# Antibody Fv variants against a Methanospirillum winged helix-turn-helix domain-containing protein

Target sequence: MKKAACSTNCVDSAIPAKIPPEVLKPLMTIGGLEGLSNRIMPRNAVLQNVSLFKALSDPFRIKILSMLSVQPLCVCIIRELLEISDTRLSYHLKKLSSMGLIEGSSQGNWIIYELTDLGAKALSLCSEEKKNIRKK

Starting Fv, numbered sequentially along each chain: VH: QVQLQQSGAELARPGASVKLSCKASGDIPIMLAIQWLKQRPGQGLEWIGAIVPLLDYTKFTQKFKDKATLTADKSSTTAYMQLSSLASEDSAVYYCAHTDFPFGALEYWGQGTTLTVSS VL: QAVVTQESALTTSPGETVTLTCRSSTGAVTDNNHANWVQEKPDHLFTGLIGGTSNRVPGVPARFSGSLIGDKAALIITGAQTEDEAIYFCALQIKEIRVFGGGTKLTVL

In silico complex, binder last:
């Protein structure tokens, strides 16, 4: 009966034996842990958000996006401004490129990076600059 | 196989509009990037565009920029494509596919929605 | 404007290694083009094989691999099987537009 009819106390053993009534009552109204699980962000959506924020969650990567929002740049200029090793720069450029936020192209002996439209959208999540206050 | 659930076949008149849906089911990643493709009978695949709802990003091949509109429900796993000003060349099977980001593998595919535009 | 070119047809035999290629009219194919390989079997059954040049989709047999070879993207089928007879599409990302090739019809005899 309890195992087959899990309609009111369909709560996994992971829940403490006693919880406050003000939590339990509304929880049971939505169908217990299963009901709650159906109302929260799906696991795949959580992973998608994590992937985006991991790509953006680094001061060098945000700075690279910001530089490229001004104009396309060669690797040499990006390295000069960031003052990091070639290995660290290559890592960050690969991260941003694999997510489609920047794009590199060869022009002679140079690799030129530019911000993609997607990258501009991603950077806009980060930007809260006060520059517009002076203009308005 | 893991699939996206697309809406059923559509029959439309020239000049009309139609709205096709693509719903993720099960554990399929949602709301990163949904891509839309067209295949006319005996033809290869044609990329229409993509939507990344989290970033409010849409992109279209130039041919479809005025033909198609992409939207998504931010709180659910459903994406939509509206096709306007239908003509006979819009008769095709339309697929949605899901990628981790717009440029990733087309890992999850819908079953296709057949659109027939006839007078 | 960009054109993605694939072999129209290739024939191989069971156990053979076959290489399908994917060329861009805009220049050499690089990792920035995010080469994608898709298999179409009869009744319009599409299966994603490879993304990001070389990243195999989970569940795709290990005999399928992707790489860059010279100026082209490549799909390599090591030890082709009779069920690999299909149409294979390449898609390249060019300025945030995905461009499909015409597809390669692979016959396995």
């Amino acid at each position: 009966m309890k195992k087959a009819a899990c309609s009111t106390n369909c709560v996994d053993s992971a829940i403490p034996a006693k919880i406050p009534p003000e939590v339990l009552k509304p929880l049971m109204t939505i169908g217990g842990l299963e009901g709650l699980s159906n109302r929260i962000m799906p696991r795949n959506a959580v992973l998608q958000n994590v992937s985006l924020f991991k790509a953006l969650s680094d001061p060098f990567r945000i700075k690279i996006l910001s530089m490229l929002s001004v104009q396309p740049l060669c690797v040499c200029i990006i390295r000069e401004l960031l003052e990091i090793s070639d290995t660290r720069l290559s890592y960050h450029l690969k991260k941003l490129s694999s997510m489609g936020l920047i794009e590199g192209s060869s022009q002679g002996n140079w690799i030129i990076y530019e911000l993609t439209d997607l990258g501009a959208k991603a950077l806009s999540l980060c930007s809260e600059e006060k520059k517009n206050i002076r203009k308005k | 196989q893991v699939q996206l659930q697309q809406s059923g076949a559509e029959l439309a008149r020239p000049g009309a509009s139609v709205k096709l849906s693509c719903k993720a089911s099960g554990d399929i990643p949602i709301m990163l990037a949904i891509q839309w493709l067209k295949q006319r009978p005996g033809q290869g695949l044609e990329w229409i565009g993509a939507i990344v709802p989290l970033l409010d990003y849409t992109k279209f091949t130039q041919k479809f920029k005025d033909k198609a509109t992409l939207t998504a429900d931010k709180s659910s796993t459903t994406a939509y494509m509206q096709l306007s000003s239908l003509a006979s060349e819009d008769s095709a099977v339309y697929y949605c596919a899901h990628t981790d980001f717009p440029f990733g593998a087309l890992e999850y595919w819908g079953q296709g929605t057949t659109l027939t535009v006839s007078s | 404007q960009a054109v993605v070119t694939q072999e129209s047809a290739l024939t191989t035999s069971p156990g053979e290694t076959v290489t399908l290629t994917c060329r861009s009219s805009t220049g050499a194919v690089t990792d920035n083009n995010h080469a994608n390989w898709v298999q179409e079997k009869p009744d319009h059954l599409f299966t994603g094989l490879i993304g990001g040049t070389s990243n195999r989709v989970p569940g795709v047999p290990a005999r399928f691999s992707g790489s860059l070879i010279g100026d082209k993207a490549a799909l390599i089928i090591t030890g082709a099987q009779t069920e690999d007879e299909a149409i294979y599409f390449c898609a390249l990302q060019i300025k945030e537009i995905r461009v499909f090739g015409g597809g390669t019809k692979l016959t396995v005899l």

All structures and binding effects described here were predicted by computation, not measured in a laboratory.

## Heavy-chain P29Y with light-chain N32T/E96Y

In the starting template, heavy-chain P29 had no steady target contact. Light-chain N32 hydrogen-bonded to target S97 and the G104 backbone, while light-chain E96 lay against target T116 and D117 and hydrogen-bonded to the backbone of D117 and L118. Swapping all three was predicted to be harmful. The variant could not be placed reliably on the target, leaving the cause unresolved.

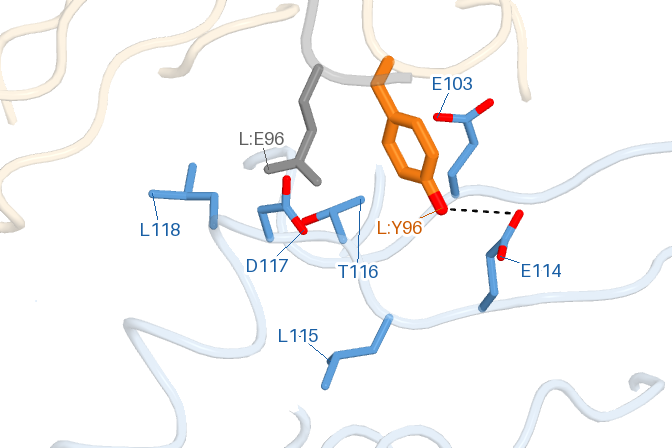
Light-chain E96Y near target T116, D117 and L118, with the old side chain gray, the new one orange and target residues blue. Only one of the repeated predictions is pictured each time, with dashes for its possible hydrogen bonds; a bond that most other predictions lack is treated as absent in the text.

## Heavy-chain Y57D/F101V with light-chain E96D

This variant shortened light-chain E96 and replaced two heavy-chain rings: Y57, which rested on target D117, L118 and K121, and F101, which touched target M99 and L118. The combination was predicted to be harmful, and no dependable binding geometry emerged. Loss of aromatic cover over target L118 may have contributed, but no swap was isolated.

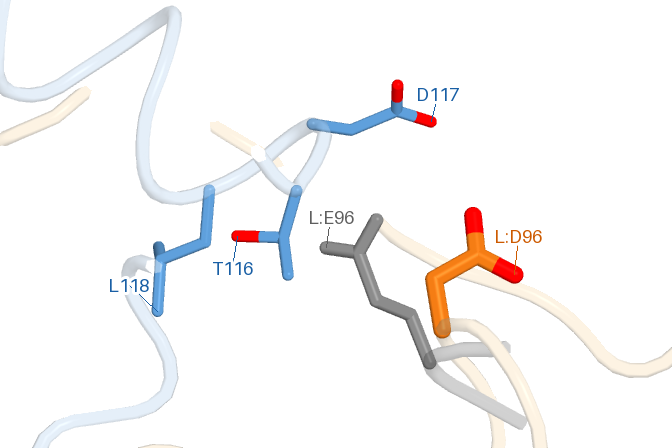
Light-chain E96D near target T116, D117 and L118, with the variant laid onto the earlier design's pose.

## Heavy-chain I30L

Heavy-chain I30, in CDR-H1, only grazed target Q48. Leucine here was predicted to be harmless but offered no advantage and was not kept. It brushed target S51, while heavy-chain F101 and F103 lost their packing on target L118 and G100, respectively. So peripheral a position probably accommodated either isomer.

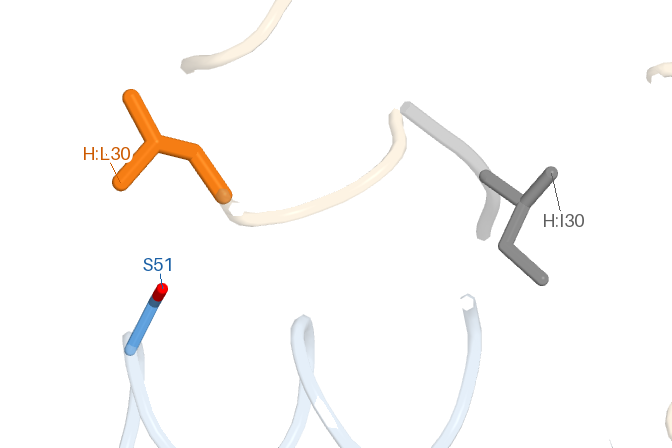
Heavy-chain I30L beside target S51, with the old binder laid onto the new pose.

## Heavy-chain L55I

Heavy-chain L55, in CDR-H2, nestled among the target's helical residues L52, L118, K121, A122 and L125. The swap to isoleucine was predicted to be harmful. The modelled complex was too uncertain to assign new contacts. Because the two side chains share size and hydrophobicity, this patch probably suited the shape of leucine, which branches farther from the backbone.

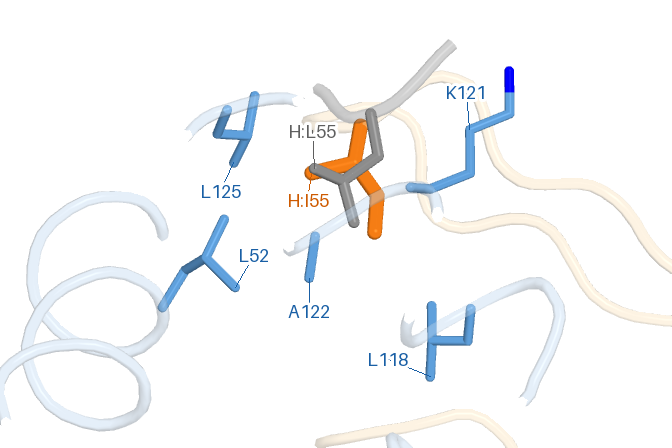
Heavy-chain L55I among target L52, L118, K121, A122 and L125.

## Light-chain H34S

Light-chain H34, in CDR-L1, lay against target S98. Serine was predicted to be harmless, without benefit, and the template stayed unchanged. It only skimmed target S97 and S98, but heavy-chain L32 and F101 gained packing on target L52 and A55, respectively. Such rearrangements may have offset the contacts lost.

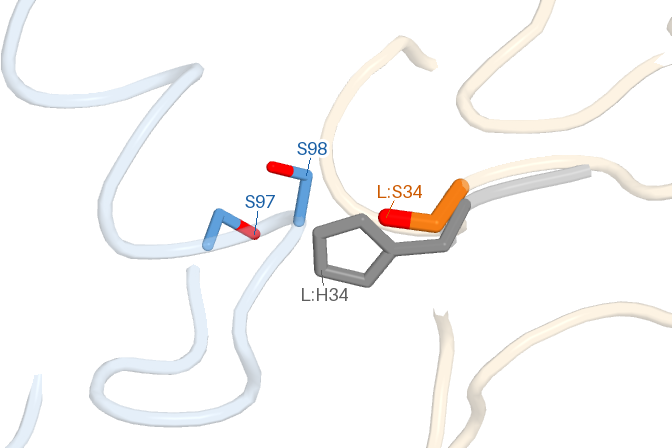
Light-chain H34S near target S97 and S98, with the old binder laid onto the new pose.

## Heavy-chain F103Y

Heavy-chain F103, in CDR-H3, rested on target G100. Adding a hydroxyl to its ring was predicted to be helpful, and this variant became the template. The tyrosine kept the G100 contact, packed against target M99 and hydrogen-bonded to its backbone. Light-chain K95 also gained a backbone hydrogen bond with target E103. Adding a polar contact while retaining the ring likely outweighed some packing lost elsewhere.

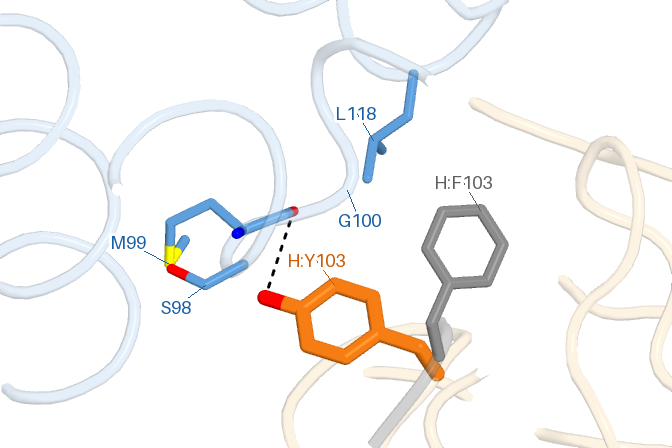
Heavy-chain F103Y with target S98, M99, G100 and L118.

## Heavy-chain P102L with light-chain N32I/Q93R

Heavy-chain P102 touched target L118, light-chain N32 hydrogen-bonded to target S97, and light-chain Q93, in CDR-L3, had no consistent target partner. Together the swaps were predicted to be helpful, and all three entered the template.

The Fv shifted on the target. Heavy-chain L102 packed against target G100, and light-chain I32 against the target's strand residues G104 and S105. Light-chain R93 lay along target E103 and hydrogen-bonded to the S97 side chain and the backbones of S97 and I102. Heavy-chain K59 lost its salt bridge to target D117. Arginine's reach and hydrogen-bond donors suit exposed backbone carbonyls, which may explain part of the gain, although no swap could be credited alone.

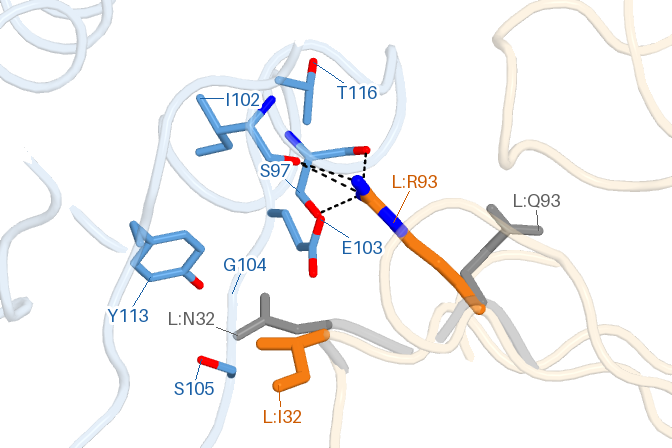
Light-chain N32I/Q93R near target S97, I102, E103, G104 and S105, with the old binder laid onto the new pose.

## Heavy-chain D100E

Heavy-chain D100, in CDR-H3, made no lasting contact with the target. Lengthening it to glutamate was predicted to be helpful, and the swap was carried forward. The glutamate had no steady contact either, but packing appeared between heavy-chain I30 and target N44, heavy-chain F101 and target S98, and light-chain D31 and target K94. The benefit was presumably indirect, perhaps through a change in how the loops sat.

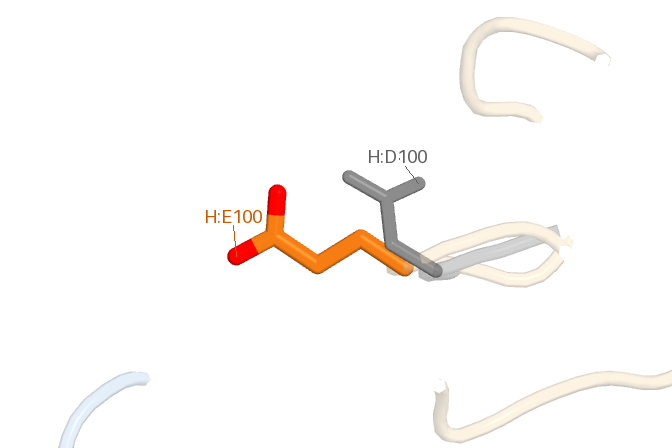
Heavy-chain D100E, with no target residue close enough to be drawn.

## Heavy-chain I30V/L102A with light-chain E96T

Heavy-chain I30 now packed against target N44, L47 and Q48. Heavy-chain L102 covered target G100 and shared a backbone hydrogen bond with S98, and light-chain E96 sat near the like charge of target E103. This set of swaps was predicted to be very harmful.

The valine no longer reached target N44, the alanine only grazed S98, M99 and L118, and the threonine scarcely met E103. Heavy-chain M31 also lost its backbone hydrogen bond to target Q48. Trimming both hydrophobic side chains probably cost more than any relief of charge repulsion could return.

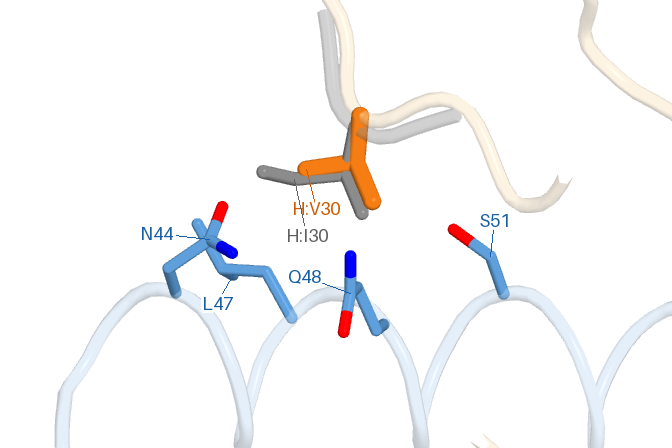
Heavy-chain I30V with target N44, L47, Q48 and S51.

## Light-chain H34R

In this template, light-chain H34 hydrogen-bonded to target S97 and packed against S97 and S98. Arginine in its place was predicted to be harmful. It made only glancing contact with target K94, S97 and S98, and the hydrogen bond disappeared. Histidine had been dispensable in the earlier pose, so it may have mattered more after the shift, or arginine's bulk and charge may have fitted poorly near target K94.

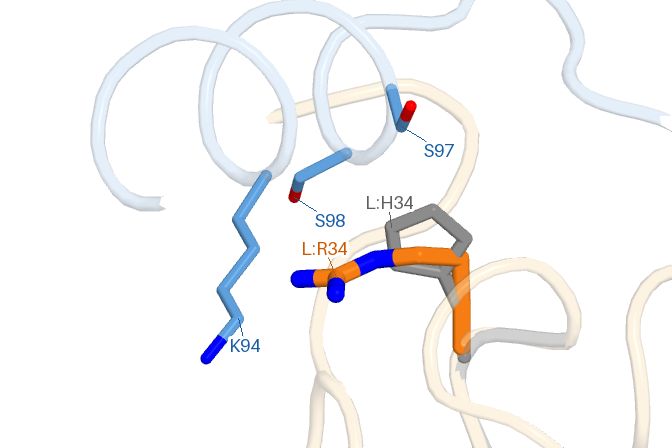
Light-chain H34R with target K94, S97 and S98.

## Heavy-chain Y57N

Heavy-chain Y57, in CDR-H2, leaned on target L118. Replacing it with asparagine was predicted to be very harmful. The asparagine still touched L118, while heavy-chain L102 lost its packing on target G100. A small polar amide probably covered the target leucine less well than a ring, although the contacts did not fully explain so large an effect.

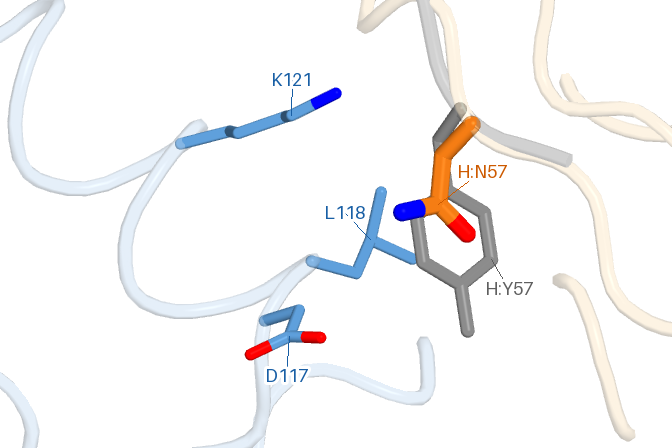
Heavy-chain Y57N with target D117, L118 and K121.

## Heavy-chain Y57F/F101N/G104S

Besides heavy-chain Y57 on target L118, this variant changed heavy-chain F101, which lay among target A55, K95, S98 and M99, and heavy-chain G104, which brushed target S98. The three swaps were predicted to be harmful. The new phenylalanine packed against target L118 and K121 and the serine remained marginal, but the asparagine kept only target S98 and M99. Loss of the A55 and K95 contacts was a plausible cause, though not an isolated one.

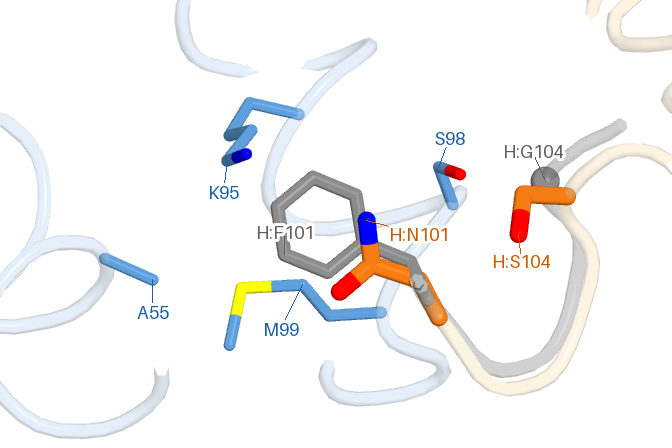
Heavy-chain F101N/G104S with target A55, K95, S98 and M99.

## Heavy-chain Y103L

Heavy-chain Y103 packed against target S98 and G100 and formed a backbone-to-backbone hydrogen bond with S98. A leucine here was predicted to be harmful. It preserved those contacts, but heavy-chain F101 lost its packing on target S98, light-chain D31 its packing on target K94, and light-chain R93 its bond to the target S97 backbone. Packing increased around target L118 and K121, apparently without compensating. The tyrosine may have helped hold neighboring residues in place.

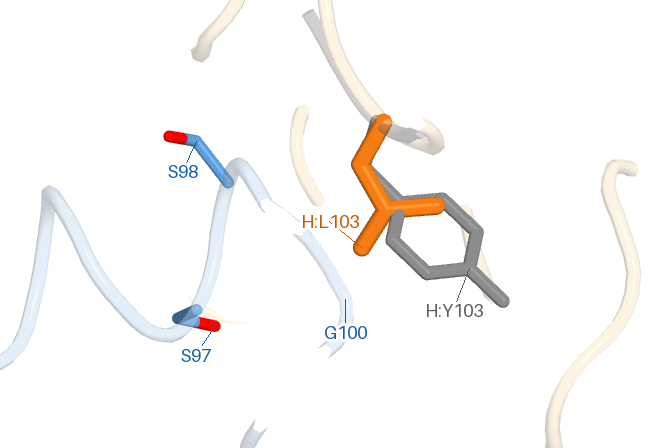
Heavy-chain Y103L with target S97, S98 and G100.

## Heavy-chain Y57D/F101M with light-chain H34T

Three rings were replaced: heavy-chain Y57 on target L118, heavy-chain F101 among target A55, K95, S98 and M99, and light-chain H34 on target S97 and S98. The variant was predicted to be very harmful. The aspartate kept the L118 contact and formed a salt bridge with target K121, but the methionine missed A55 and K95, and the threonine hardly reached S97 and S98. The added charge pair seemingly could not make up for the combined loss of ring packing.

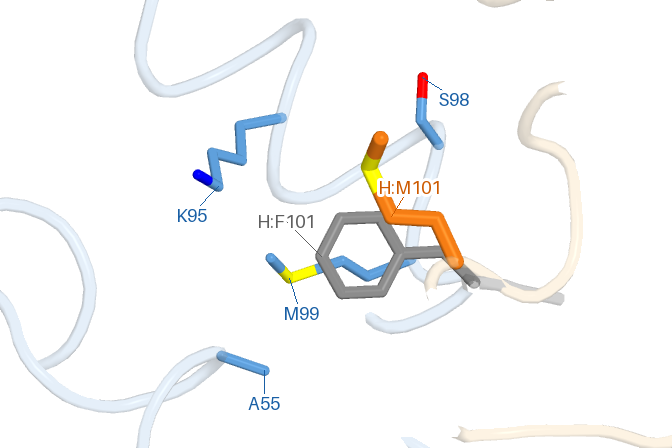
Heavy-chain F101M with target A55, K95, S98 and M99.

## Heavy-chain F101H

Heavy-chain F101, packed against target A55, K95, S98 and M99, was here swapped alone. Histidine was predicted to be harmful. It touched target S98 and M99 and hydrogen-bonded to S98 but, like asparagine and methionine, lost A55 and K95. The site probably favored a larger, nonpolar ring that could span it.

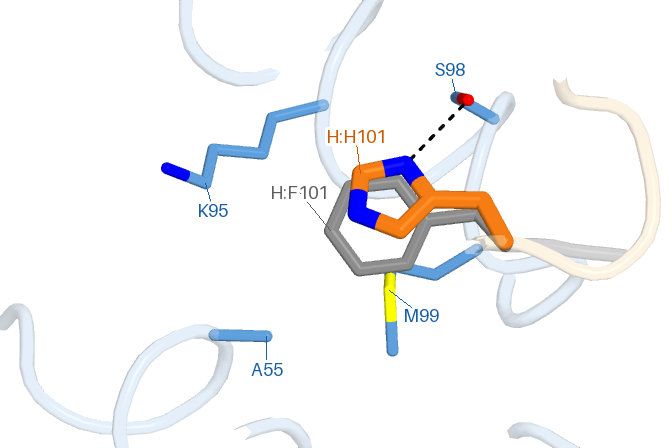
Heavy-chain F101H with target A55, K95, S98 and M99.

## Heavy-chain D100E/P102L/F103Y with light-chain N32I/Q93R

The best design overall carried these five swaps. It was predicted to be far better than the starting Fv, with moderate confidence in the modelled interface.

Final sequence: VH: QVQLQQSGAELARPGASVKLSCKASGDIPIMLAIQWLKQRPGQGLEWIGAIVPLLDYTKFTQKFKDKATLTADKSSTTAYMQLSSLASEDSAVYYCAHTEFLYGALEYWGQGTTLTVSS VL: QAVVTQESALTTSPGETVTLTCRSSTGAVTDINHANWVQEKPDHLFTGLIGGTSNRVPGVPARFSGSLIGDKAALIITGAQTEDEAIYFCALRIKEIRVFGGGTKLTVL

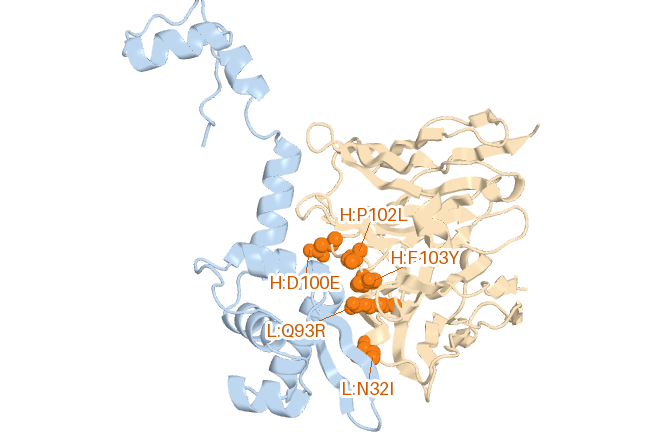
The whole final complex, with the target pale blue, the binder pale orange and side chains that differ from the start as orange spheres.

## What the target wants from a binder

The predictions favored well-fitted hydrophobic side chains against the target's helices. Heavy-chain I30, L32 and L54 covered the stretch from target N44 to L52, and heavy-chain L55 met target L52, L118 and L125. Large rings were preferred at three heavy-chain positions: Y57 over target L118, F101 between target A55 and M99, and Y103 over target S98 and G100. Heavy-chain L102 and Y103 added backbone hydrogen bonds to target S98, and glutamate was favored over aspartate at heavy-chain position 100 despite lacking steady contact.

The light chain supplied a more polar complement, with D31 forming a salt bridge to target K94, H34 bonding to target S97, and R93 reaching the target backbone at S97 and I102. Light-chain I32 added nonpolar packing on the target's strands. Light-chain I32 and R93 and heavy-chain L102 were supported only as a set.

The predictions disfavored isoleucine at heavy-chain position 55, small polar residues at heavy-chain 57, smaller or non-aromatic side chains at heavy-chain 101 and 103, and arginine at light-chain 34. Variants that gained a hydrogen bond or salt bridge while giving up a large ring still fared worse.